The target is a thioesterase family protein from Gammaproteobacteria.

Target sequence: MFEFHIDPRFSETDALGHINNTVLPVWFEAARADLFRLVHPRLTRDDWPMILASIKVDFIDQIHLGGGVTIRTGIQKIGTKSFTVEQQAFQHDKLVARGEAVLVWFDYRQQTSQPIPEEVRLLLQPHLLENSPA

Starting nanobody, numbered sequentially along the chain: QVQLVESGGGLVQPGGSLRLSCAASGFTFSNYYMTWVRQAPGKGPEWIATILLYGLPLYADSTKGRFTISRDNAKNTLYLQMTSLKPEDTALYYCARNKRGYPPFGDYDYRGPGTQVTVSS

Co-folded model of the target and the binder:
């Protein structure tokens, strides 16, 4: 799984000193960067090959100022034209949030979804979570 | 109130370097993709680079390898490091804020007034 480290900021807290839940989708989005580098090595906007179809965020525990957050990112499922990203946020080694994101392989000029290229599928497969320990 | 203010432009010789800055205020800077655009006299705007929330940069082919976009979320500042400058890089350079929730291309809701870069001998 990819790891992304973030230090919560005071500006991200609510009045009770807990991190505002609305920040989690932003943190999960930022944490997908390594995945984008993996599948889009040209790093150009003009050939951006994906559209975000949906996200789900589960708020499991409160997140506090004064401790780093580690987000782990892997692949839950690889479909024909889409794949589902699994994300887990930890603070002090405790799971505090979980995310899912469905990314669709997409041609913005034609405005249509496309099958995931075989070379991309091969890059994604080592990150499938179903290959995790039983 | 959203404000974007560029600085660091100027006159430079071919082959030289400049570092542009864009100071942001009035919004949560770290929540937005940010973009550099340039516009030469008599030409339309040209996208240069976009940087995603915590670091993935995307570059136009015309400047890839010579320009580096970066951000400092603690200082609410966007940067463009330009090297190996050419006369065709002469333009007004401005930063723009990408609309939240959109893919990392063409839709901006705010821009700065820009900083002039002139490359000549």
């Amino acid at each position: 799984m990819f790891e992304f480290h973030i230090d919560p900021r005071f500006s991200e807290t609510d009045a009770l000193g807990h991190i505002n839940n609305t920040v989690l989708p932003v943190w999960f989005e930022a944490a997908r960067a390594d995945l984008f580098r993996l599948v889009h090595p040209r790093l150009t906007r003009d050939d951006w090959p994906m559209i975000l179809a949906s996200i789900k965020v589960d708020f499991i525990d409160q997140i506090h100022l004064g401790g780093g957050v580690t987000i782990r990112t892997g692949i839950q499922k690889i479909g024909t034209k889409s794949f589902t990203v699994e994300q887990q946020a930890f603070q002090h080694d405790k799971l505090v949030a979980r995310g899912e994101a469905v990314l669709v392989w997409f041609d913005y000029r034609q405005q249509t979804s496309q099958p995931i290229p075989e070379e991309v599928r091969l890059l994604l497969q080592p990150h499938l979570l179903e290959n995790s320990p039983a | 109130q959203v404000q974007l203010v560029e600085s660091g432009g100027g006159l430079v010789q071919p082959g030289g370097s400049l570092r542009l800055s864009c100071a942001a205020s009035g919004f949560t800077f770290s929540n937005y993709y940010m973009t550099w655009v340039r516009q030469a006299p008599g030409k339309g705007p040209e996208w240069i680079a976009t940087i995603l929330l915590y670091g993935l940069p995307l570059y136009a082919d015309s400047t890839k390898g010579r320009f580096t976009i970066s951000r400092d979320n603690a200082k609410n500042t966007l940067y463009l490091q330009m090297t190996s400058l050419k006369p065709e890089d002469t333009a007004l350079y401005y930063c723009a804020r990408n609309k939240r929730g959109y893919p990392p291309f063409g839709d901006y809701d705010y821009r700065g007034p820009g900083t002039q870069v002139t490359v000549s001998s």

All structures and binding effects described here are computed predictions, and none has been measured.

The first step, Leu56→Lys/Leu58→Phe/Phe105→Leu, underperforms the starting nanobody in silico. It adds a charge and a ring to the binder's CDR2 loop and takes a ring out of CDR3. Neither design settles convincingly on the target, so contacts cannot explain the difference. The start remains the current lead.

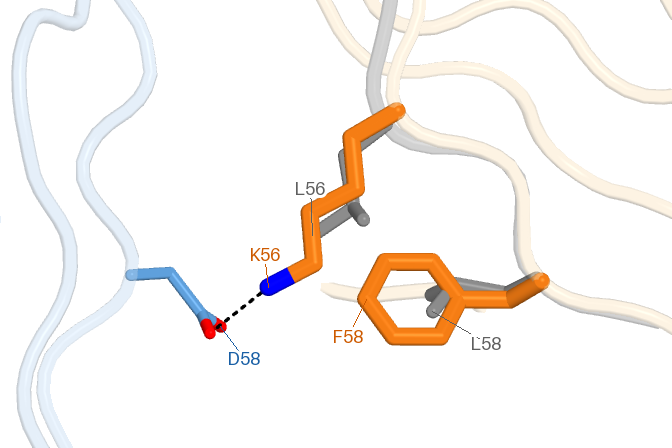
Leu56→Lys and Leu58→Phe near target Asp58, with the old binder overlaid on the new pose, old side chains in gray, new ones in orange and the target's in blue. The close-ups each come from a single predicted structure, whose polar contacts are dashed; some don't hold up in repeat predictions, and the text doesn't count them.

Next, Tyr33→Arg/Arg100→His/Gly101→Phe is predicted to impair binding. In effect, an arginine moves from CDR3 to CDR1 while a flexible glycine becomes bulky. Again there is no dependable interface to interpret, and the swaps are dropped.

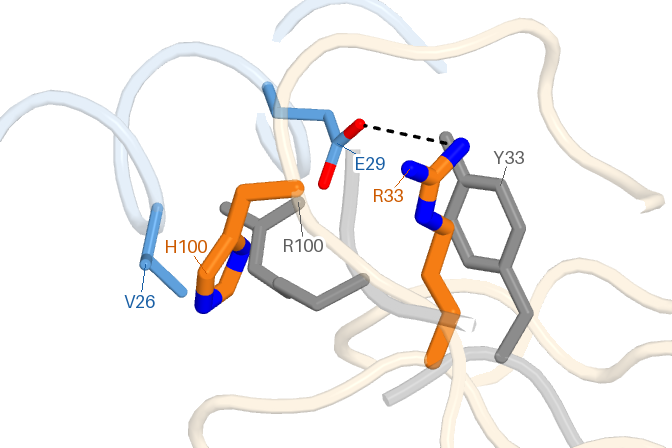
Tyr33→Arg and Arg100→His beside target Val26 and Glu29.

Leu52→Phe/Pro103→Glu/Phe105→Met brings a large predicted gain. The nanobody now has a credible position on the target. Its Phe52, in CDR2, rests against target Phe36 and Trp48, while Met105, in CDR3, lies against target Arg45, Trp48 and Tyr108. Glu103 only grazes the target's Trp48 and Leu52.

A phenyl ring plausibly suits this aromatic patch, and methionine can bend around large neighbors where a rigid ring cannot. No swap can claim the credit alone, and all three pass into the current lead.

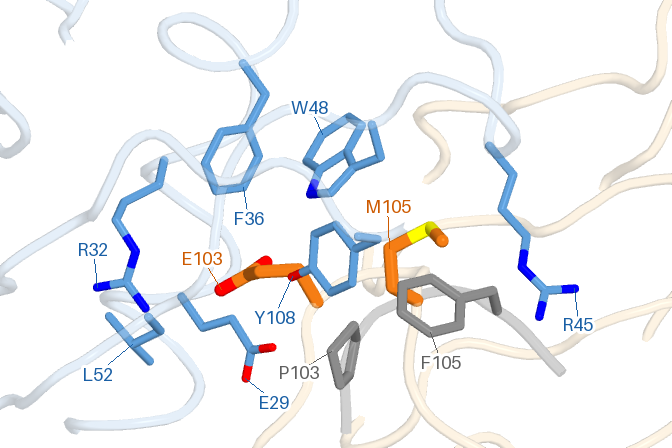
Phe105→Met and Pro103→Glu among target residues including Arg45, Trp48, Leu52 and Tyr108.

Leu56→Ile/Glu103→Phe/Met105→Phe is predicted to be strongly deleterious. In the lead, binder Leu56 nestles against Ala33, Phe36 and Arg37 on a target helix and Leu43 in the following loop. Isoleucine branches closer to the backbone and may fit there less well, while two new rings could crowd the area around target Trp48. The variant cannot be placed reliably, so these are inferences, and the lead stays.

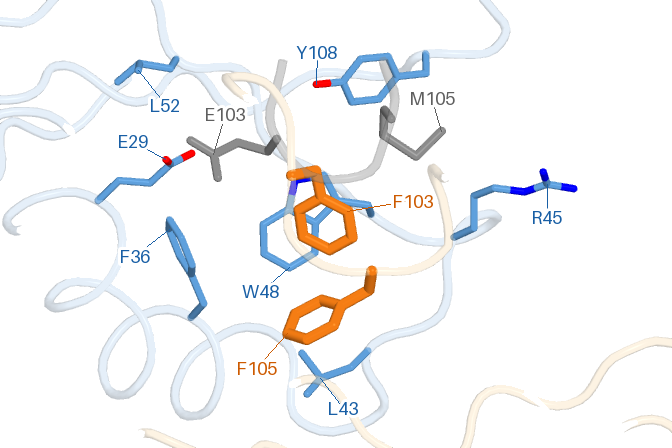
Glu103→Phe and Met105→Phe, with target residues including Arg45, Trp48, Leu52 and Tyr108.

With Asn31→Gly/Phe52→Leu/Met105→Phe, the result is a large predicted loss. The step removes the side chain that meets target Val26 and reverses two of the retained swaps, both touching target Trp48. No clear binding mode remains, which suggests that Glu103 is not enough to hold this variant in place.

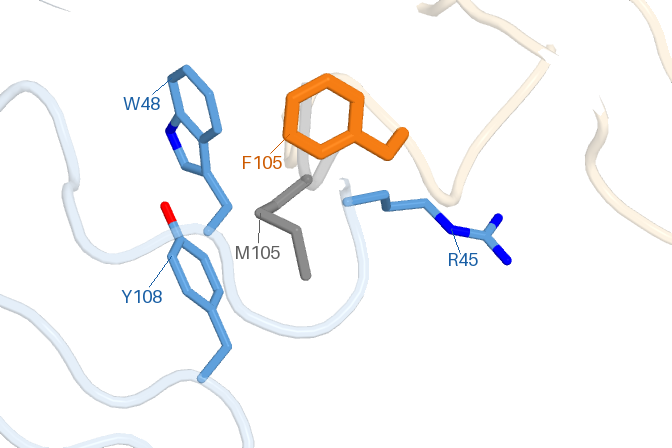
Met105→Phe beside target Arg45, Trp48 and Tyr108.

Tyr32→His/Leu56→Ile/Met105→Phe underperforms by a wide margin in silico. Binder Tyr32 has no lasting contact with the target, so suspicion for the now uncertain placement falls on the two packing positions. Phe105 has appeared in three heavy losses, though always alongside other swaps.

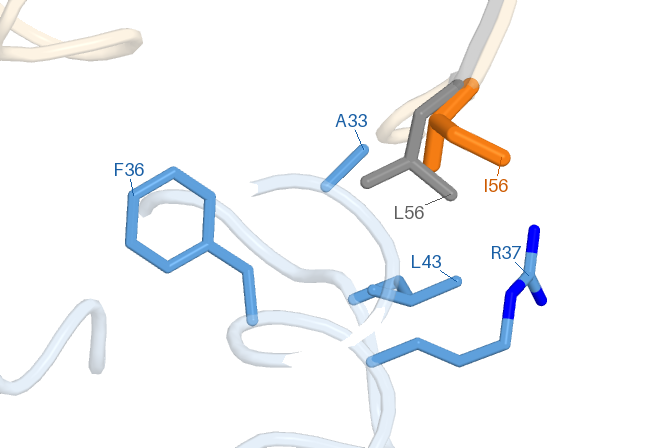
Leu56→Ile overlaid on the lead's pose, with target Ala33, Phe36, Arg37 and Leu43.

The next step, Tyr59→Met/Arg100→Lys/Pro104→Asp, is predicted to be highly damaging. In the lead, Tyr59 forms a backbone-to-backbone hydrogen bond with target Leu43, Arg100 makes a salt bridge to target Glu29, and Pro104 leans on target Trp48. The variant has no trustworthy pose. Methionine could in principle keep the backbone bond and lysine keeps the charge, so replacing a rigid, nonpolar proline with an acid seems the likeliest cause.

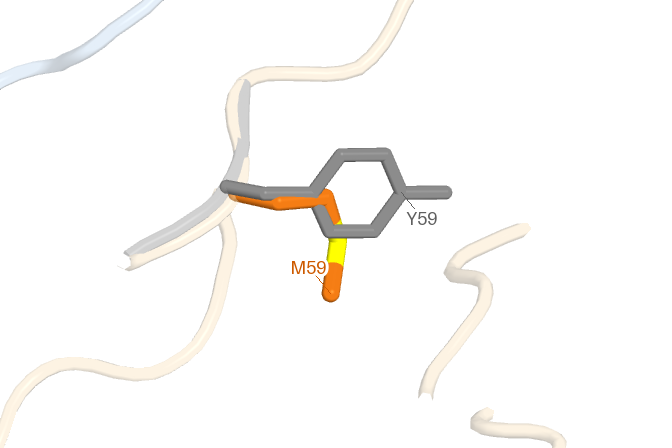
Tyr59→Met overlaid on the lead's pose, with no target residue close enough to be drawn.

Ser30→Arg/Tyr54→Pro/Leu56→Tyr is predicted to impair binding severely. The lead's Ser30 hydrogen-bonds to target Arg9, and its Tyr54 touches target Phe4 and Ala30. Arginine would bring like charges together, proline restricts the CDR2 backbone, and tyrosine may be too large for Leu56's niche. Any of these could explain why the variant finds no settled position.

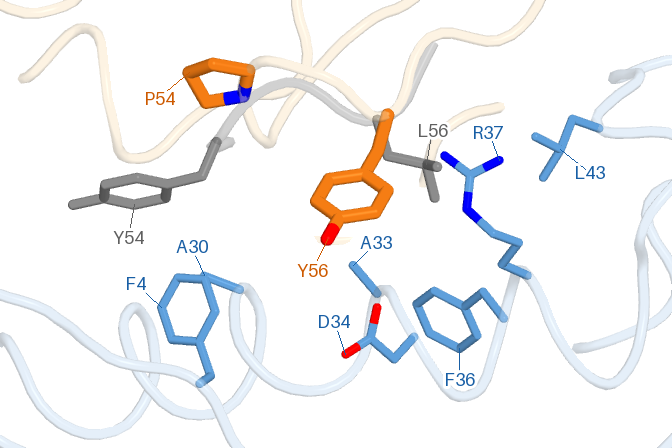
Leu56→Tyr and Tyr54→Pro on the lead's pose, near target residues including Phe4, Ala30, Phe36 and Arg37.

A large predicted loss follows Ser30→Gln/Pro57→Tyr/Leu58→Trp. Binder Pro57 only brushes target Leu43, but it may help shape the loop that sets Leu58 against target Leu43 and Trp48. Tryptophan needs much more room than leucine, and glutamine may overshoot serine's bond to target Arg9. The new contacts are too uncertain to read.

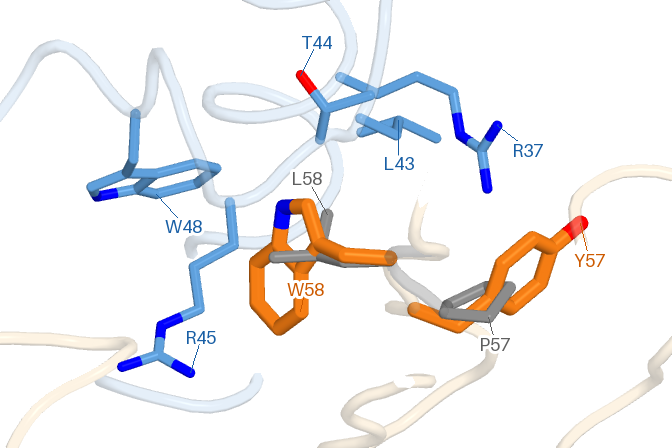
Leu58→Trp and Pro57→Tyr on the lead's pose, with target Arg37, Leu43, Thr44, Arg45 and Trp48.

In silico, Ser30→Lys/Tyr33→Gly/Tyr54→Phe greatly underperforms the current lead. Binder Tyr33 both lies against target Glu29 and hydrogen-bonds to it, and glycine has no side chain for either job. Lysine also puts a positive charge near target Arg9, while position 54 loses its hydroxyl. The complex becomes ill-defined, and the lead is unchanged.

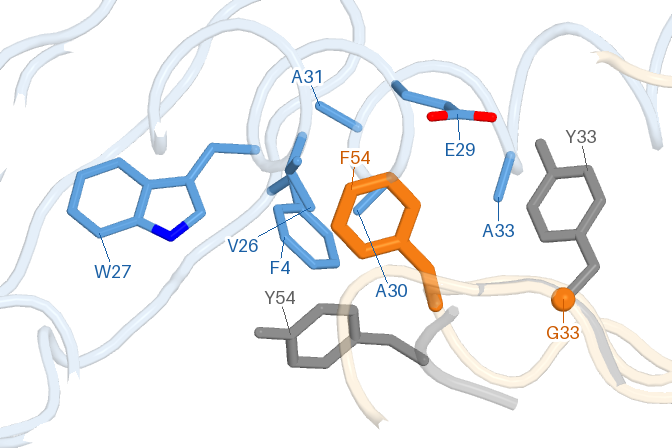
Tyr54→Phe and Tyr33→Gly on the lead's pose, near target residues including Phe4, Trp27, Glu29 and Ala30.

Tyr59→Thr/Gly101→Thr/Tyr102→Phe is predicted to be strongly beneficial. Where Tyr102 had no consistent contact, Phe102 sits against target Pro25, Val26, Glu29 and Leu52. Shedding the hydroxyl probably lets the ring settle on this largely nonpolar surface. Thr59 keeps the backbone bond with target Leu43 and adds a backbone hydrogen bond to Thr44. Thr101, like the glycine before it, has no regular partner.

Contacts shift elsewhere too. Binder Tyr54 gains hydrogen bonds to target Glu12 and Trp27 and contact with Val26, while binder Ser30, Asn31 and Leu53 let go of target Arg9, Val26 and Ala30, respectively. The gain belongs to the three swaps together, and this design becomes the current lead.

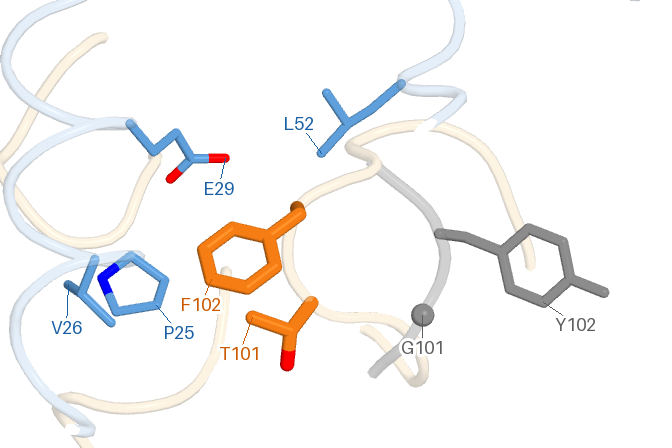
Tyr102→Phe and Gly101→Thr, with the old binder overlaid on the new pose beside target Pro25, Val26, Glu29 and Leu52.

Against this lead, Tyr33→Arg/Leu58→Thr/Pro104→Gln is a large predicted loss. Leu58 now touches target Leu43, Arg45 and Trp48, and Pro104 combines contact with Trp48 and a backbone hydrogen bond to Arg45. Polar replacements would likely cover that patch poorly. Arginine at 33 might pair with target Glu29, yet no convincing complex emerges.

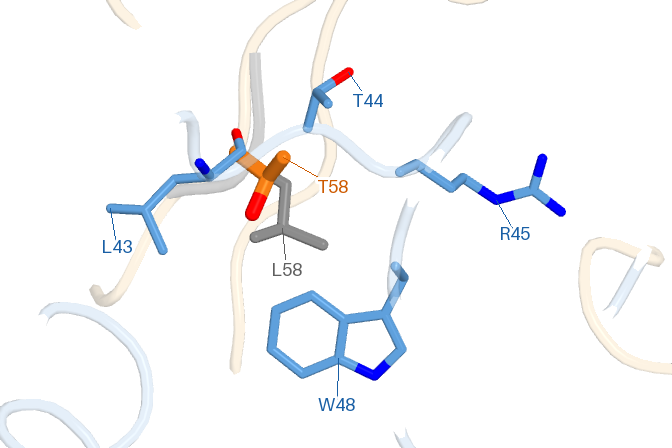
Leu58→Thr on the lead's pose, with target Leu43, Thr44, Arg45 and Trp48.

Tyr33→Phe/Phe102→Tyr/Met105→Asp is predicted to be very damaging. One swap removes the hydroxyl suited to bonding with target Glu29, and another restores a hydroxyl beside the nonpolar Pro25 and Val26. Aspartate could attract target Arg45 but is a poor substitute for methionine against target Trp48 and Tyr108. The variant's placement is unresolved.

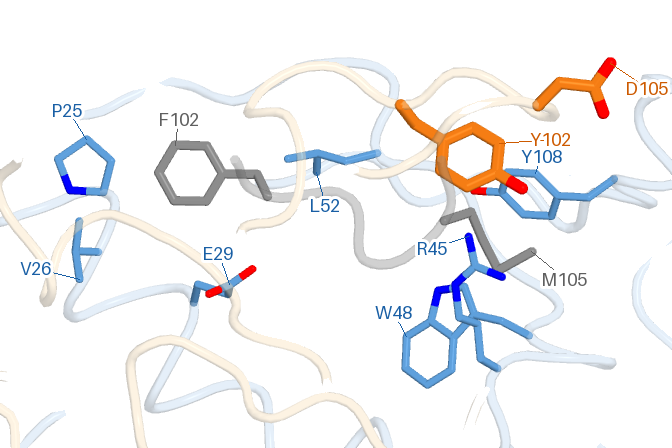
Phe102→Tyr and Met105→Asp on the lead's pose, near target residues including Pro25, Val26, Arg45 and Trp48.

Phe52→Gly/Phe102→Arg/Gly106→Val underperforms sharply in silico. It strips out two interface rings, including Phe52, which in this lead meets target Glu29, Phe36 and Trp48. Valine may also distort the stretch where binder Gly106 makes a backbone hydrogen bond to target Arg45. Without a reliable model of the variant, these effects cannot be separated.

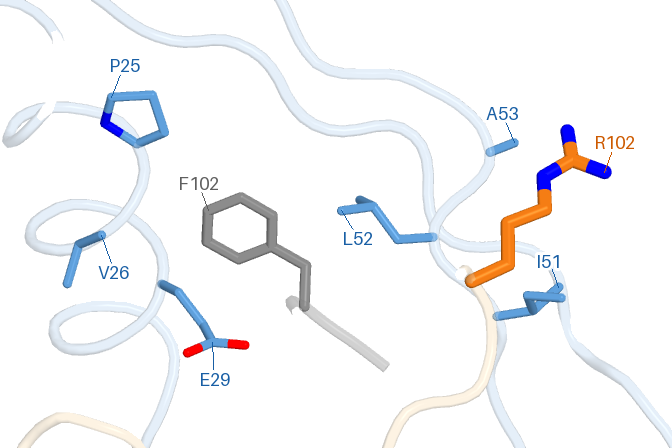
Phe102→Arg on the lead's pose, with target Pro25, Val26, Glu29, Ile51, Leu52 and Ala53.

The combination Leu56→Asn/Phe102→Tyr/Glu103→Phe is predicted to impair binding greatly. Asparagine is close to leucine in size but polar, probably a poor match for target Ala33 and Phe36. Binder Glu103 now touches target Tyr108 and hydrogen-bonds to it, a bond that a phenyl ring cannot make. With the hydroxyl back at 102 as well, the variant lacks a well-defined pose.

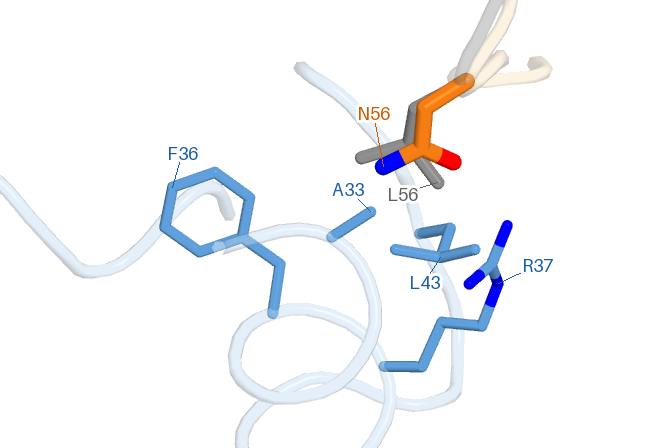
Leu56→Asn on the lead's pose, beside target Ala33, Phe36, Arg37 and Leu43.

For Leu56→Phe/Leu58→Glu/Tyr108→Ser, the predicted loss is again large. The binder's own Tyr108 only skims target Arg45, so the leucines are the stronger suspects. A ring at 56 may crowd the target helix, and glutamate at 58 would put a charge against target Leu43 and Trp48. No dependable new contacts appear.

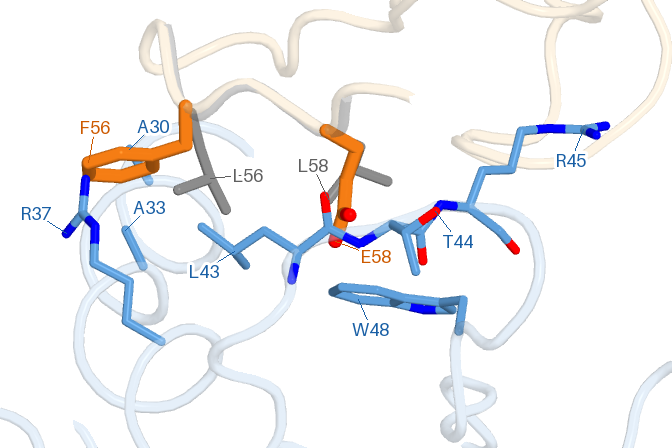
Leu56→Phe and Leu58→Glu on the lead's pose, near target residues including Ala33, Arg37, Leu43 and Trp48.

Leu53→Val/Leu56→Tyr/Tyr108→Leu is predicted to be strongly deleterious. Valine shortens the side chain that reaches target Val26, and tyrosine adds bulk where Leu56 fits against target Ala33, Phe36 and Arg37. Poor fit is a reasonable guess, since the variant's own position is doubtful. The lead stays.

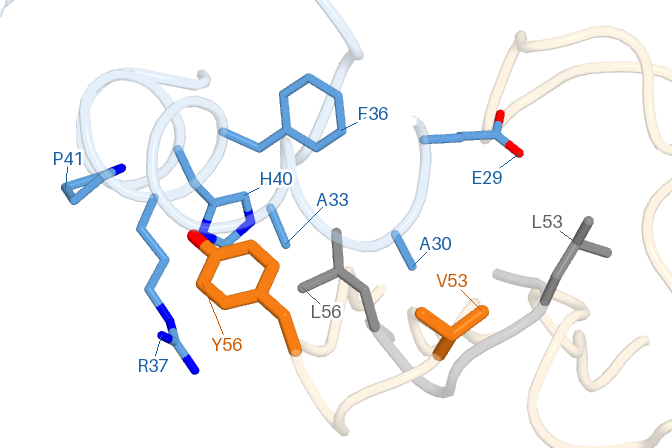
Leu56→Tyr and Leu53→Val among target residues including Ala30, Ala33, Phe36 and Arg37.

The best design overall combines Leu52→Phe/Pro103→Glu/Phe105→Met with Tyr59→Thr/Gly101→Thr/Tyr102→Phe. It far outperforms the start in silico, though confidence in its predicted interface is only moderate.

Final sequence: QVQLVESGGGLVQPGGSLRLSCAASGFTFSNYYMTWVRQAPGKGPEWIATIFLYGLPLTADSTKGRFTISRDNAKNTLYLQMTSLKPEDTALYYCARNKRTFEPMGDYDYRGPGTQVTVSS

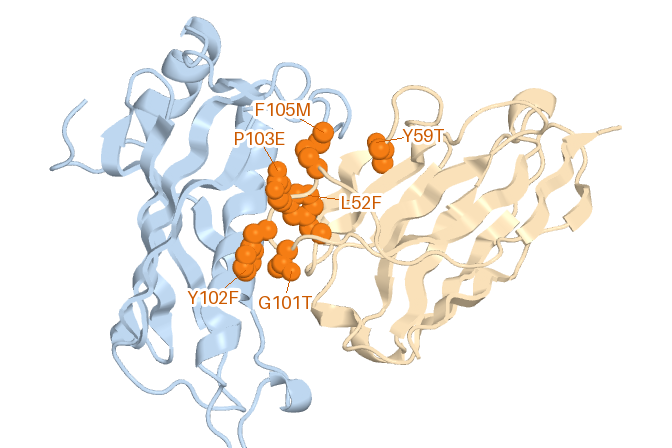
The whole final complex, with the target in pale blue, the binder in pale orange and the side chains that differ from the start as orange spheres.

For this target, the predictions favor closely fitted nonpolar side chains on two neighboring surfaces. Binder Phe52, Leu58, Pro104 and a flexible Met105 gather around target Trp48. Along the target's helical stretch from Pro25 to Arg37, the favored residues are leucines at 53 and 56 and a ring without a hydroxyl at 102.

Polar contacts complete the modelled interface. Binder Tyr33 bonds to target Glu29, Tyr54 to target Glu12 and Trp27, and Glu103 to target Tyr108. The target loop from Arg42 to Arg45 makes backbone hydrogen bonds involving binder Thr59, Pro104 and Gly106. It also meets the nanobody's framework, through packing with Trp47, a salt bridge with Asp61 and a hydrogen bond with Lys64.

The predictions disfavor designs with aromatic, polar or beta-branched replacements for the leucines at 56 and 58, phenylalanine or aspartate at 105, polar groups at 102 or 104, or no ring at 33 or 52. Every swap is tested in company, so these preferences are inferred from patterns across the steps, and they suggest that shape matters here as much as hydrophobicity.